# Shaping a minibinder for a Wphvirus helix-turn-helix DNA binding domain protein

Target sequence: MRMNSYRTLELIETAKKKISIGCSEGEMTFEEWNKINNHLDNAYIGLMRILNNRATKERLEDEII

Starting binder sequence, 85 residues: MSKELIEFLKNFFDNDEELAEDFLDEIENFKEMIKEAAKSDPEEYKELKKNAISFLLALASIAEIKGNNEARDELIKMAKEIASQ

Modelled complex:
């Protein structure tokens, strides 16, 4: 079964766009937006690191015999 | 999955049923990644759990702001399940 972790990054980006619009339209305060956006950034950055590490590990294993 | 959680996700994603379903599918994929990392990569295991919990709690906060306490509670429950995994 193939995992689609890059799709998760797209969903996080979409959520960040939606809360930016919500904040600008008055649906949430800047303080609420900032806290939620920081959680989304932390999730995005952490997942990007994992995916990059997996890609690097796979490449090195293919090159080492 | 509760009807309330699915409705929240659809509304949040501009009534895009595909994105709402994709979110649920990606949470299940997260759980599978955590299971595999638990077997072989303890640093990745810790990082994956933290990332999944952060994403779920961010959405739970959004649900709370929108007054959808049922969706908030379900998202918090999912985060707690991952935390105890």
């Amino acid at each position: 079964m193939r995992m689609n972790s890059y799709r998760t990054l797209e969903l996080i980006e979409t959520a960040k766009k939606k809360i930016s619009i919500g904040c600008s339209e008055g649906e949430m305060t800047f303080e609420e937006w900032n806290k939620i956006n920081n959680h989304l950034d932390n999730a995005y950055i952490g997942l990007m690191r994992i995916l990059n590490n997996r890609a690097t590990k796979e490449r090195l294993e293919d090159e080492i015999i | 999955m509760s009807k309330e959680l699915i409705e929240f996700l659809k509304n949040f994603f501009d009534n895009d049923e595909e994105l709402a379903e994709d979110f649920l599918d990606e949470i299940e994929n997260f759980k599978e990644m955590i299971k595999e990392a638990a077997k072989s990569d303890p640093e990745e295991y810790k990082e994956l759990k933290k990332n999944a919990i952060s994403f779920l709690l961010a959405l739970a906060s959004i649900a709370e702001i929108k007054g959808n306490n049922e969706a908030r509670d379900e998202l918090i429950k999912m985060a707690k399940e991952i935390a105890s995994q």

The site is a mostly helical surface of the target. Its nonpolar residues, including L11, I12, I19, I36 and I50, lie among charged ones such as R7, K18, R49 and R54. The binder meets it with three helices.

All structures and binding outcomes here are computed, not measured. Each candidate is made from the template, meaning the best design so far, and compared with it. Substitutions always refer to the binder.

## 1. M33->D

When M33->D is introduced into the starting design, predicted binding improves. In helix 2, M33 rests against target S5. The aspartate instead touches target R2 and M3, hydrogen bonds to the M3 backbone and forms a salt bridge with R54. A carboxylate suits these polar partners, which may explain the gain in this setting. The candidate becomes the template.

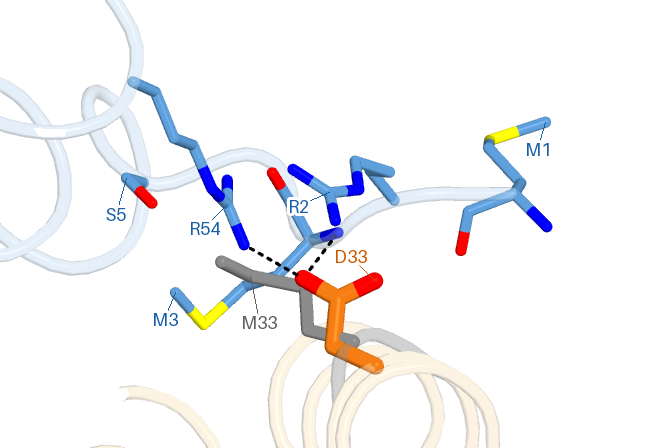
M33->D near target R2, M3, S5 and R54, with the old side chain in gray, the new one in orange and target residues in blue. Here and below, any dashes link polar atoms that lie close in one sampled model; the discussion ignores those that don't recur across predictions.

## 2. F30->W

Following F30->W, the binder is predicted to bind about as strongly as before. The larger ring keeps this helix 2 position against target M3 and T8 and also reaches L47, while binder F55 loses contact with T8. There appears to be room for tryptophan but no net benefit, and the template keeps F30.

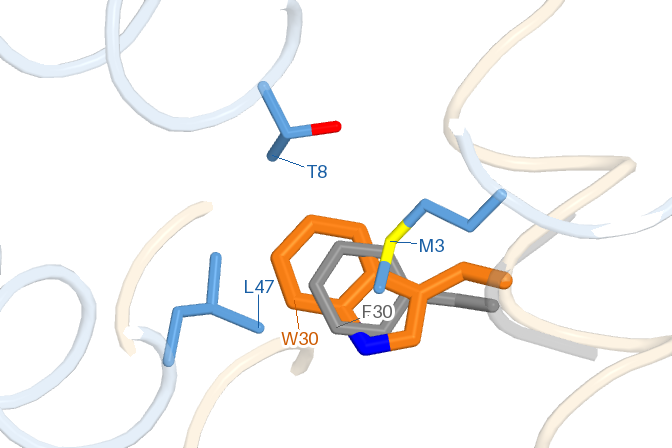
F30->W with target M3, T8 and L47.

## 3. F13->L and A58->G

The variant with F13->L and A58->G is predicted to be a stronger binder than the template. In helix 1, F13 lies against target L11 and T14, whereas leucine only grazes T14 and K18. In helix 3, A58 contacts target L40, whereas glycine brushes I36, H39 and L40.

Meanwhile, binder D22 and F23 gain contact with target L11, and binder S54 with N42, although a few other contacts lapse. Smaller residues may let the helices settle differently, but neither substitution can be credited alone. Both are carried forward.

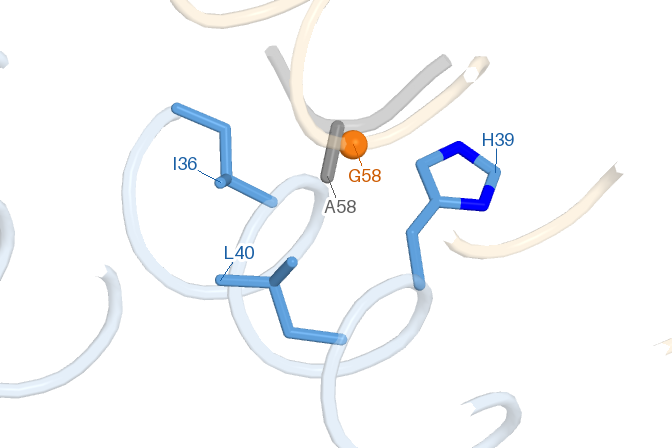
A58->G with target I36, H39 and L40.

## 4. E26->Q and I62->D

After E26->Q and I62->D, the binder is expected to hold the target far more loosely, and no reliable complex is modelled. In the template, E26 of helix 2 touches target R7 and L11 and hydrogen bonds to T8. I62 of helix 3 sits against target I19 and I36. Burying a carboxylate between isoleucines is the likelier problem, since it gives up water without gaining a polar partner. The candidate is discarded.

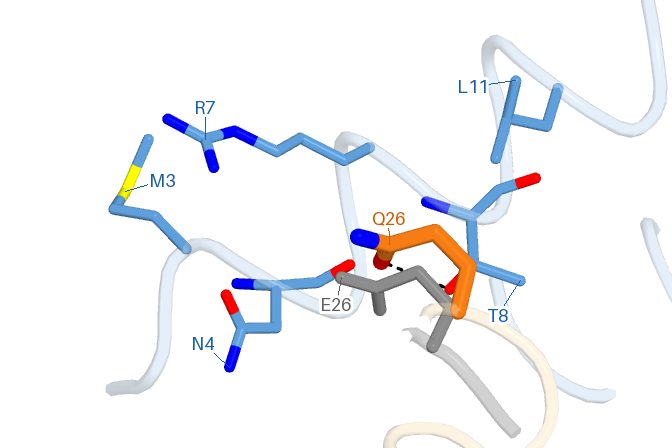
E26->Q with target M3, N4, R7, T8 and L11.

## 5. E32->D

For the E32->D variant, binding probably persists unchanged. Neither acid makes a lasting contact with the target from this helix 2 position, so shortening the side chain has little to disturb. The template stays as it is.

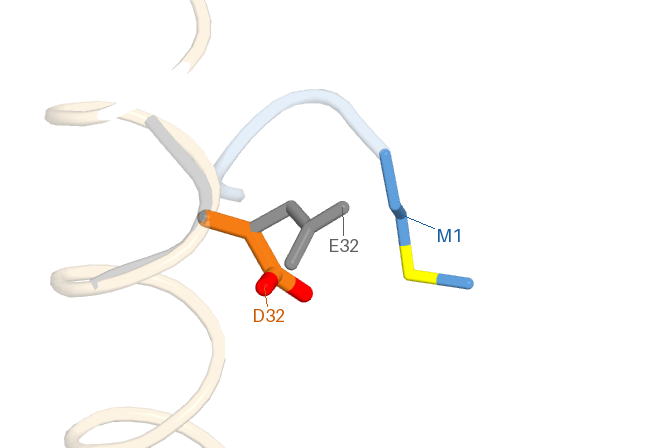
Binder E32->D with target M1.

## 6. E26->D and I65->E

When E26->D and I65->E are introduced, predicted binding is greatly weakened, with no dependable pose. Aspartate shortens the side chain that reaches target T8. Glutamate replaces a helix 3 isoleucine that contacts target M28, E32 and I36, so it would bring a negative charge beside nonpolar groups and another acid. That mismatch is a plausible cause, though the substitutions are not separated. Neither is kept.

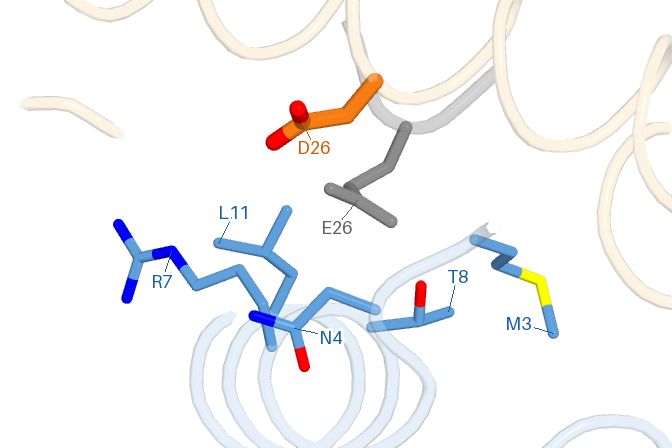
E26->D, with the variant laid onto the template's pose, beside target M3, N4, R7, T8 and L11.

## 7. L13->W and E47->Y

Following L13->W and E47->Y, the binder is predicted to bind more weakly. Tryptophan reaches target L11 and hydrogen bonds to T14. In helix 3, tyrosine lies along target G46, R49 and I50 but gives up the salt bridge that E47 makes with R49.

Neighboring contacts shift too, with binder F12 leaving target I19 and binder D22 leaving L11. Either the lost charge pair or the bulk at position 13 could be responsible. The template is retained.

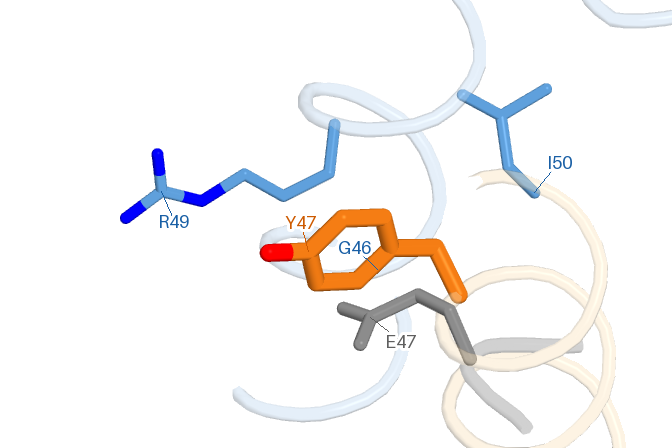
E47->Y with target G46, R49 and I50.

## 8. L13->F and N29->M

The variant with L13->F and N29->M is the weaker binder in the prediction. In helix 2, methionine touches target M3 just as asparagine does. The restored F13 regains target L11 and T14, but binder D22 and F23 lose L11, and binder F12 loses I19. The resemblance to candidate 7 suggests that a ring at position 13 displaces its neighbors, although an effect of M29 cannot be excluded. The template keeps L13 and N29.

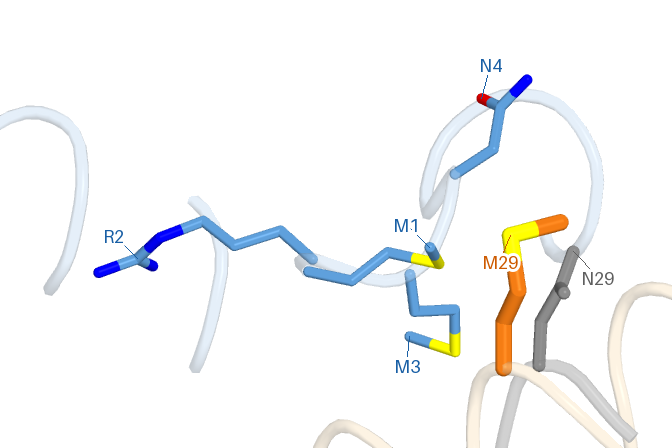
N29->M with target M1, R2, M3 and N4.

## 9. S54->W and L57->T

After S54->W and L57->T, both in helix 3, the binder is expected to hold on about as tightly as the template does. Tryptophan adds target H39 to the serine's contacts with N42 and A43. Threonine replaces the leucine's nonpolar contact with H39 by a hydrogen bond. This partly polar patch seems to accept either pair, and the template is unchanged.

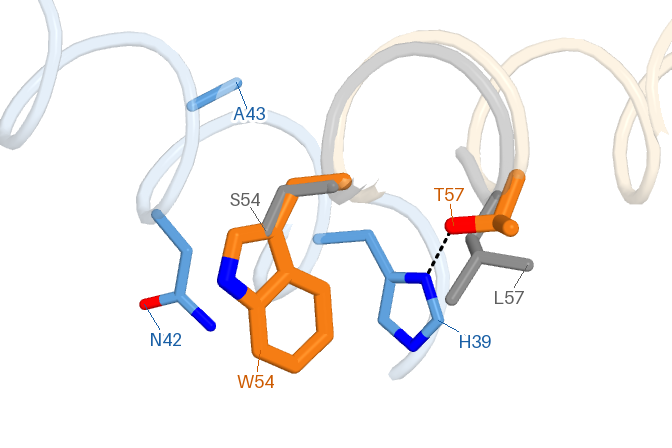
S54->W and L57->T with target H39, N42 and A43.

## 10. D22->S

For the D22->S variant, binding probably stays about the same. In helix 2, serine exchanges the salt bridge to target R7 for a hydrogen bond and still touches L11. A neutral polar partner appears sufficient for this arginine. D22 remains in the template.

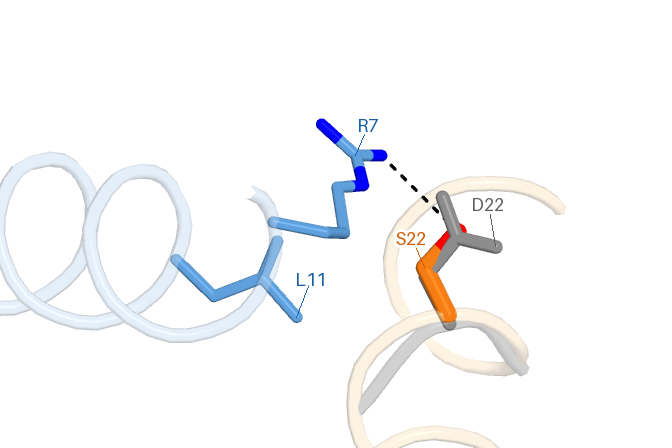
D22->S with target R7 and L11.

## 11. F23->Y and I65->V

When F23->Y and I65->V are introduced, predicted binding improves. Tyrosine keeps the helix 2 ring against target L11 and adds hydrogen bonding to the backbone at L11 and A15. Valine retains target M28 and E32 but no longer reaches I36, and nearby binder E64 gains a salt bridge with target K35.

Both substitutions preserve the character of the side chain while adjusting its fit, and either may contribute. This candidate becomes the template.

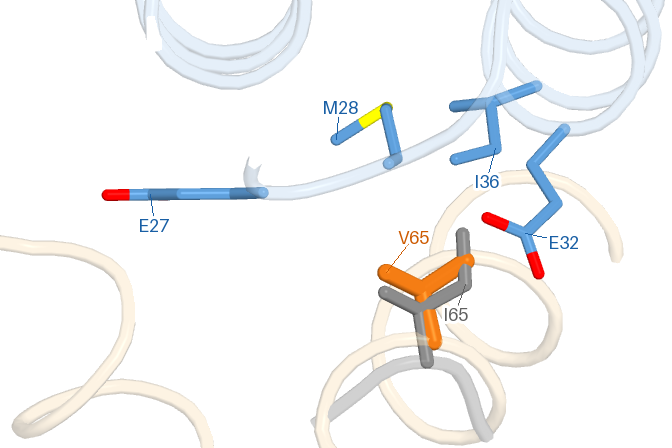
I65->V with target E27, M28, E32 and I36.

## 12. F12->V and F55->H

Following F12->V and F55->H, the binder is predicted to bind far more weakly, and its placement becomes uncertain. In the template, F12 of helix 1 covers target A15, K18 and I19, while F55 of helix 3 meets I12. Valine has much less reach and histidine is more polar, so both could undermine nonpolar packing. Both phenylalanines are retained.

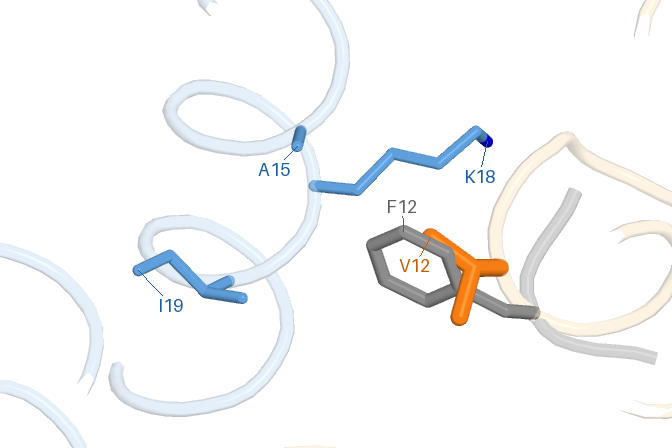
F12->V, with the variant laid onto the template's pose, beside target A15, K18 and I19.

## 13. D22->E

The D22->E variant is predicted to be neither stronger nor weaker than the template. The longer acid keeps the salt bridge with target R7 but loses contact with L11. As with serine, this position seems tolerant of different polar side chains. The template stays as it is.

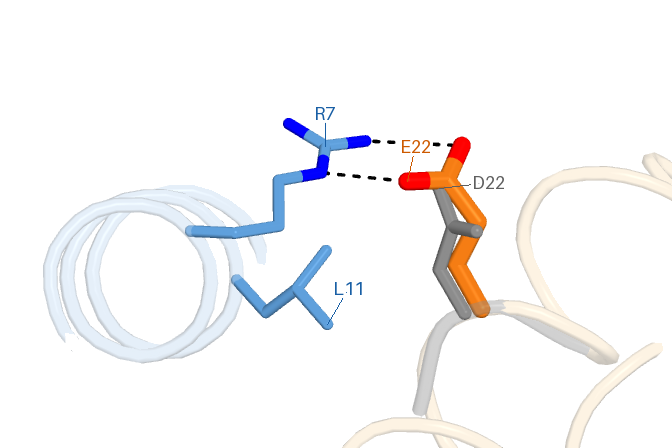
D22->E with target R7 and L11.

## 14. D22->E and E26->A

After D22->E and E26->A, the binder is expected to hold the target more tightly. E22 pairs with target R7 and touches L11. E26 contacts target N4, R7, T8 and L11 and hydrogen bonds to T8, whereas alanine touches only T8.

Because D22->E alone is neutral on the same template, the gain points to alanine, by itself or together with E22. Removing a partly buried charge may be worth more than its hydrogen bond, and alanine also favors a helix. Both substitutions enter the template.

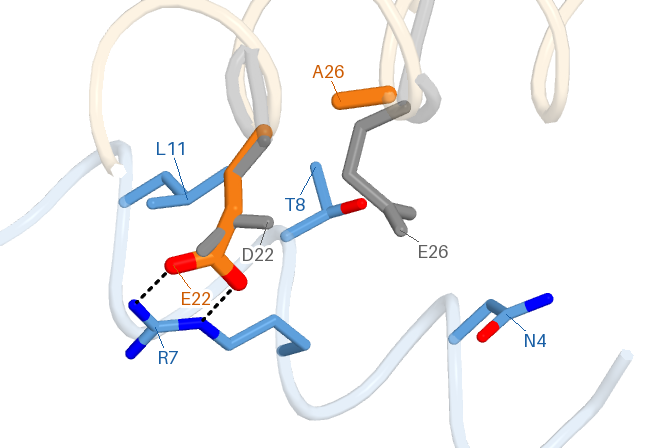
E26->A and D22->E with target N4, R7, T8 and L11.

## 15. Y23->L and E47->Y

For the variant with Y23->L and E47->Y, binding probably deteriorates sharply. Leucine still touches target L11 but cannot make the tyrosine's hydrogen bonds to the backbone. Y47 contacts target R49 and I50, with a hydrogen bond to R49 replacing the salt bridge. The pairing of binder E64 with target K35 also disappears.

Both candidates containing Y47 fare worse, which casts suspicion on it without isolating it. The template is retained.

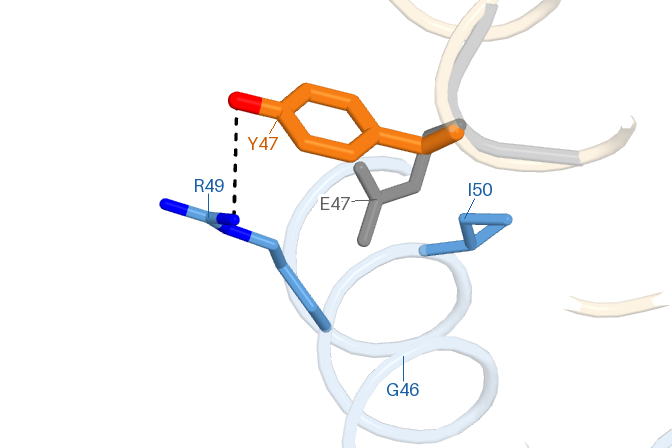
E47->Y with target G46, R49 and I50.

## 16. Y23->N and F55->L

When Y23->N and F55->L are introduced, predicted binding is greatly weakened. Asparagine touches target R7 and L11 but makes no hydrogen bond to their backbone or to that of A15. L55 still meets target I12. In helix 1, binder F12 loses target I19 and binder L13 loses K18. Removing both aromatic rings may leave the interface poorly filled, and neither substitution is kept.

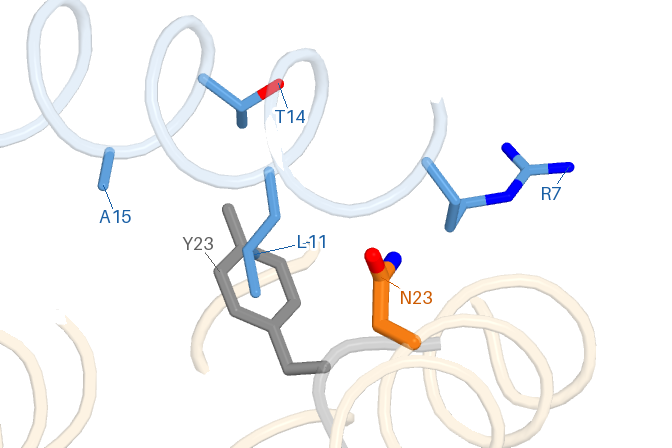
Y23->N with target R7, L11, T14 and A15.

## 17. N51->T

Following N51->T, the binder is predicted to bind as strongly as before. In helix 3, asparagine touches target G46 and hydrogen bonds to its backbone. Threonine loses that bond but contacts target A43, G46 and L47. The broader packing may offset the loss. The template keeps N51.

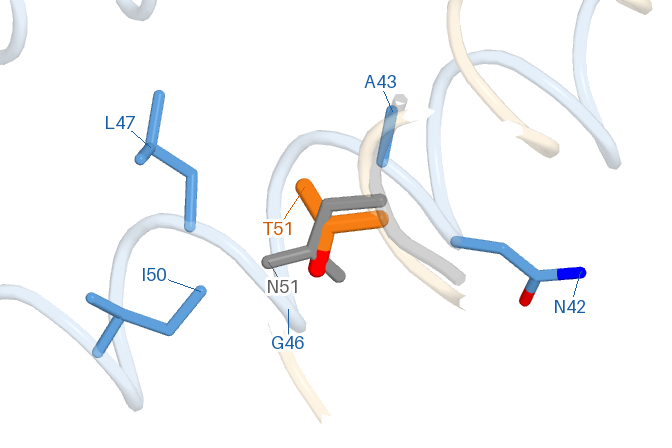
N51->T with target N42, A43, G46, L47 and I50.

## 18. Y23->F and D33->M

The variant with Y23->F and D33->M is predicted to bind about as well as the template. Phenylalanine loses the hydrogen bonds to the backbone but lies against target L11 and A15. Methionine trades the salt bridge with target R54 for contacts with S5 and L47, and binder N29 gains a hydrogen bond to target T8.

Each substitution reverses part or all of an earlier improvement, and the contacts do not fully explain why this costs so little. Neither the hydroxyl of Y23 nor the charge of D33 appears essential here. The template is unchanged.

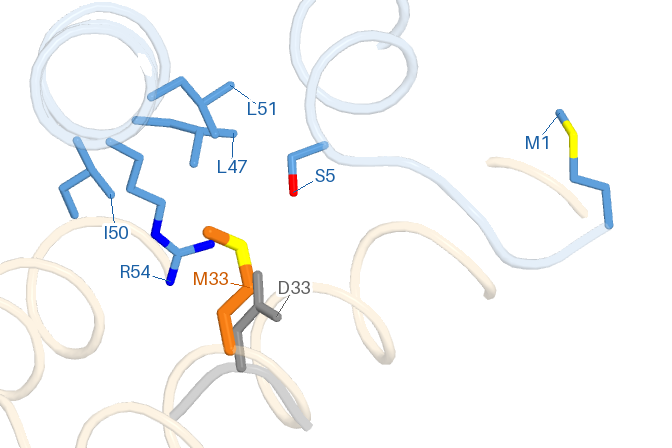
D33->M with target M1, S5, L47, I50, L51 and R54.

## What the target asks of a binder

The best design is candidate 14, which carries F13->L, D22->E, F23->Y, E26->A, M33->D, A58->G and I65->V. Its complex is modelled with confidence, and it is predicted to bind far better than the starting design.

Final binder sequence: MSKELIEFLKNFLDNDEELAEEYLDAIENFKEDIKEAAKSDPEEYKELKKNAISFLLGLASIAEVKGNNEARDELIKMAKEIASQ

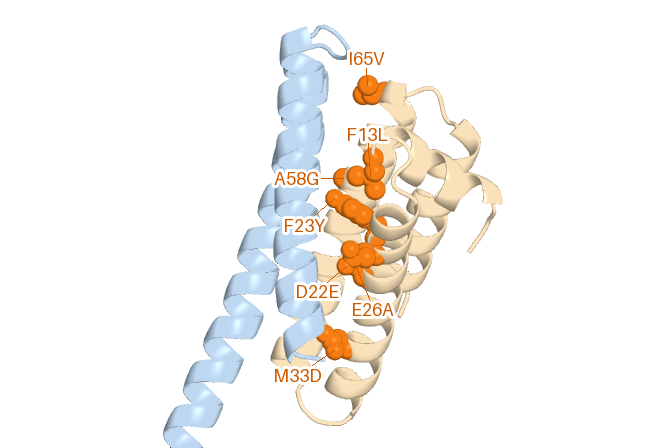
The final complex, with the target in pale blue, the binder in pale orange and side chains that differ from the start as orange spheres.

The predictions favor a nonpolar center. Binder F12, Y23 and F55 place rings against target L11, I12, A15 and I19, while binder I62 and V65 cover target I19, I36 and M28. At position 23, the ring seems to matter more than the hydroxyl. The favored designs also have leucine rather than a ring at 13, alanine at 26 and glycine at 58.

Around this center, the modelled interface pairs charges. Binder D14 meets target K18, E22 meets R7, D33 and E44 meet R54, E47 meets R49, E64 meets K35, and K66 meets E27. Not every pair is required, and binder positions 22, 30, 32, 51, 54 and 57 accept the alternatives tried.

The predictions disfavor designs with acids at binder positions 62 or 65, tyrosine at 47, or smaller or more polar replacements for the rings at 12, 23 and 55. These warnings all come from paired substitutions, so the share of each remains an inference.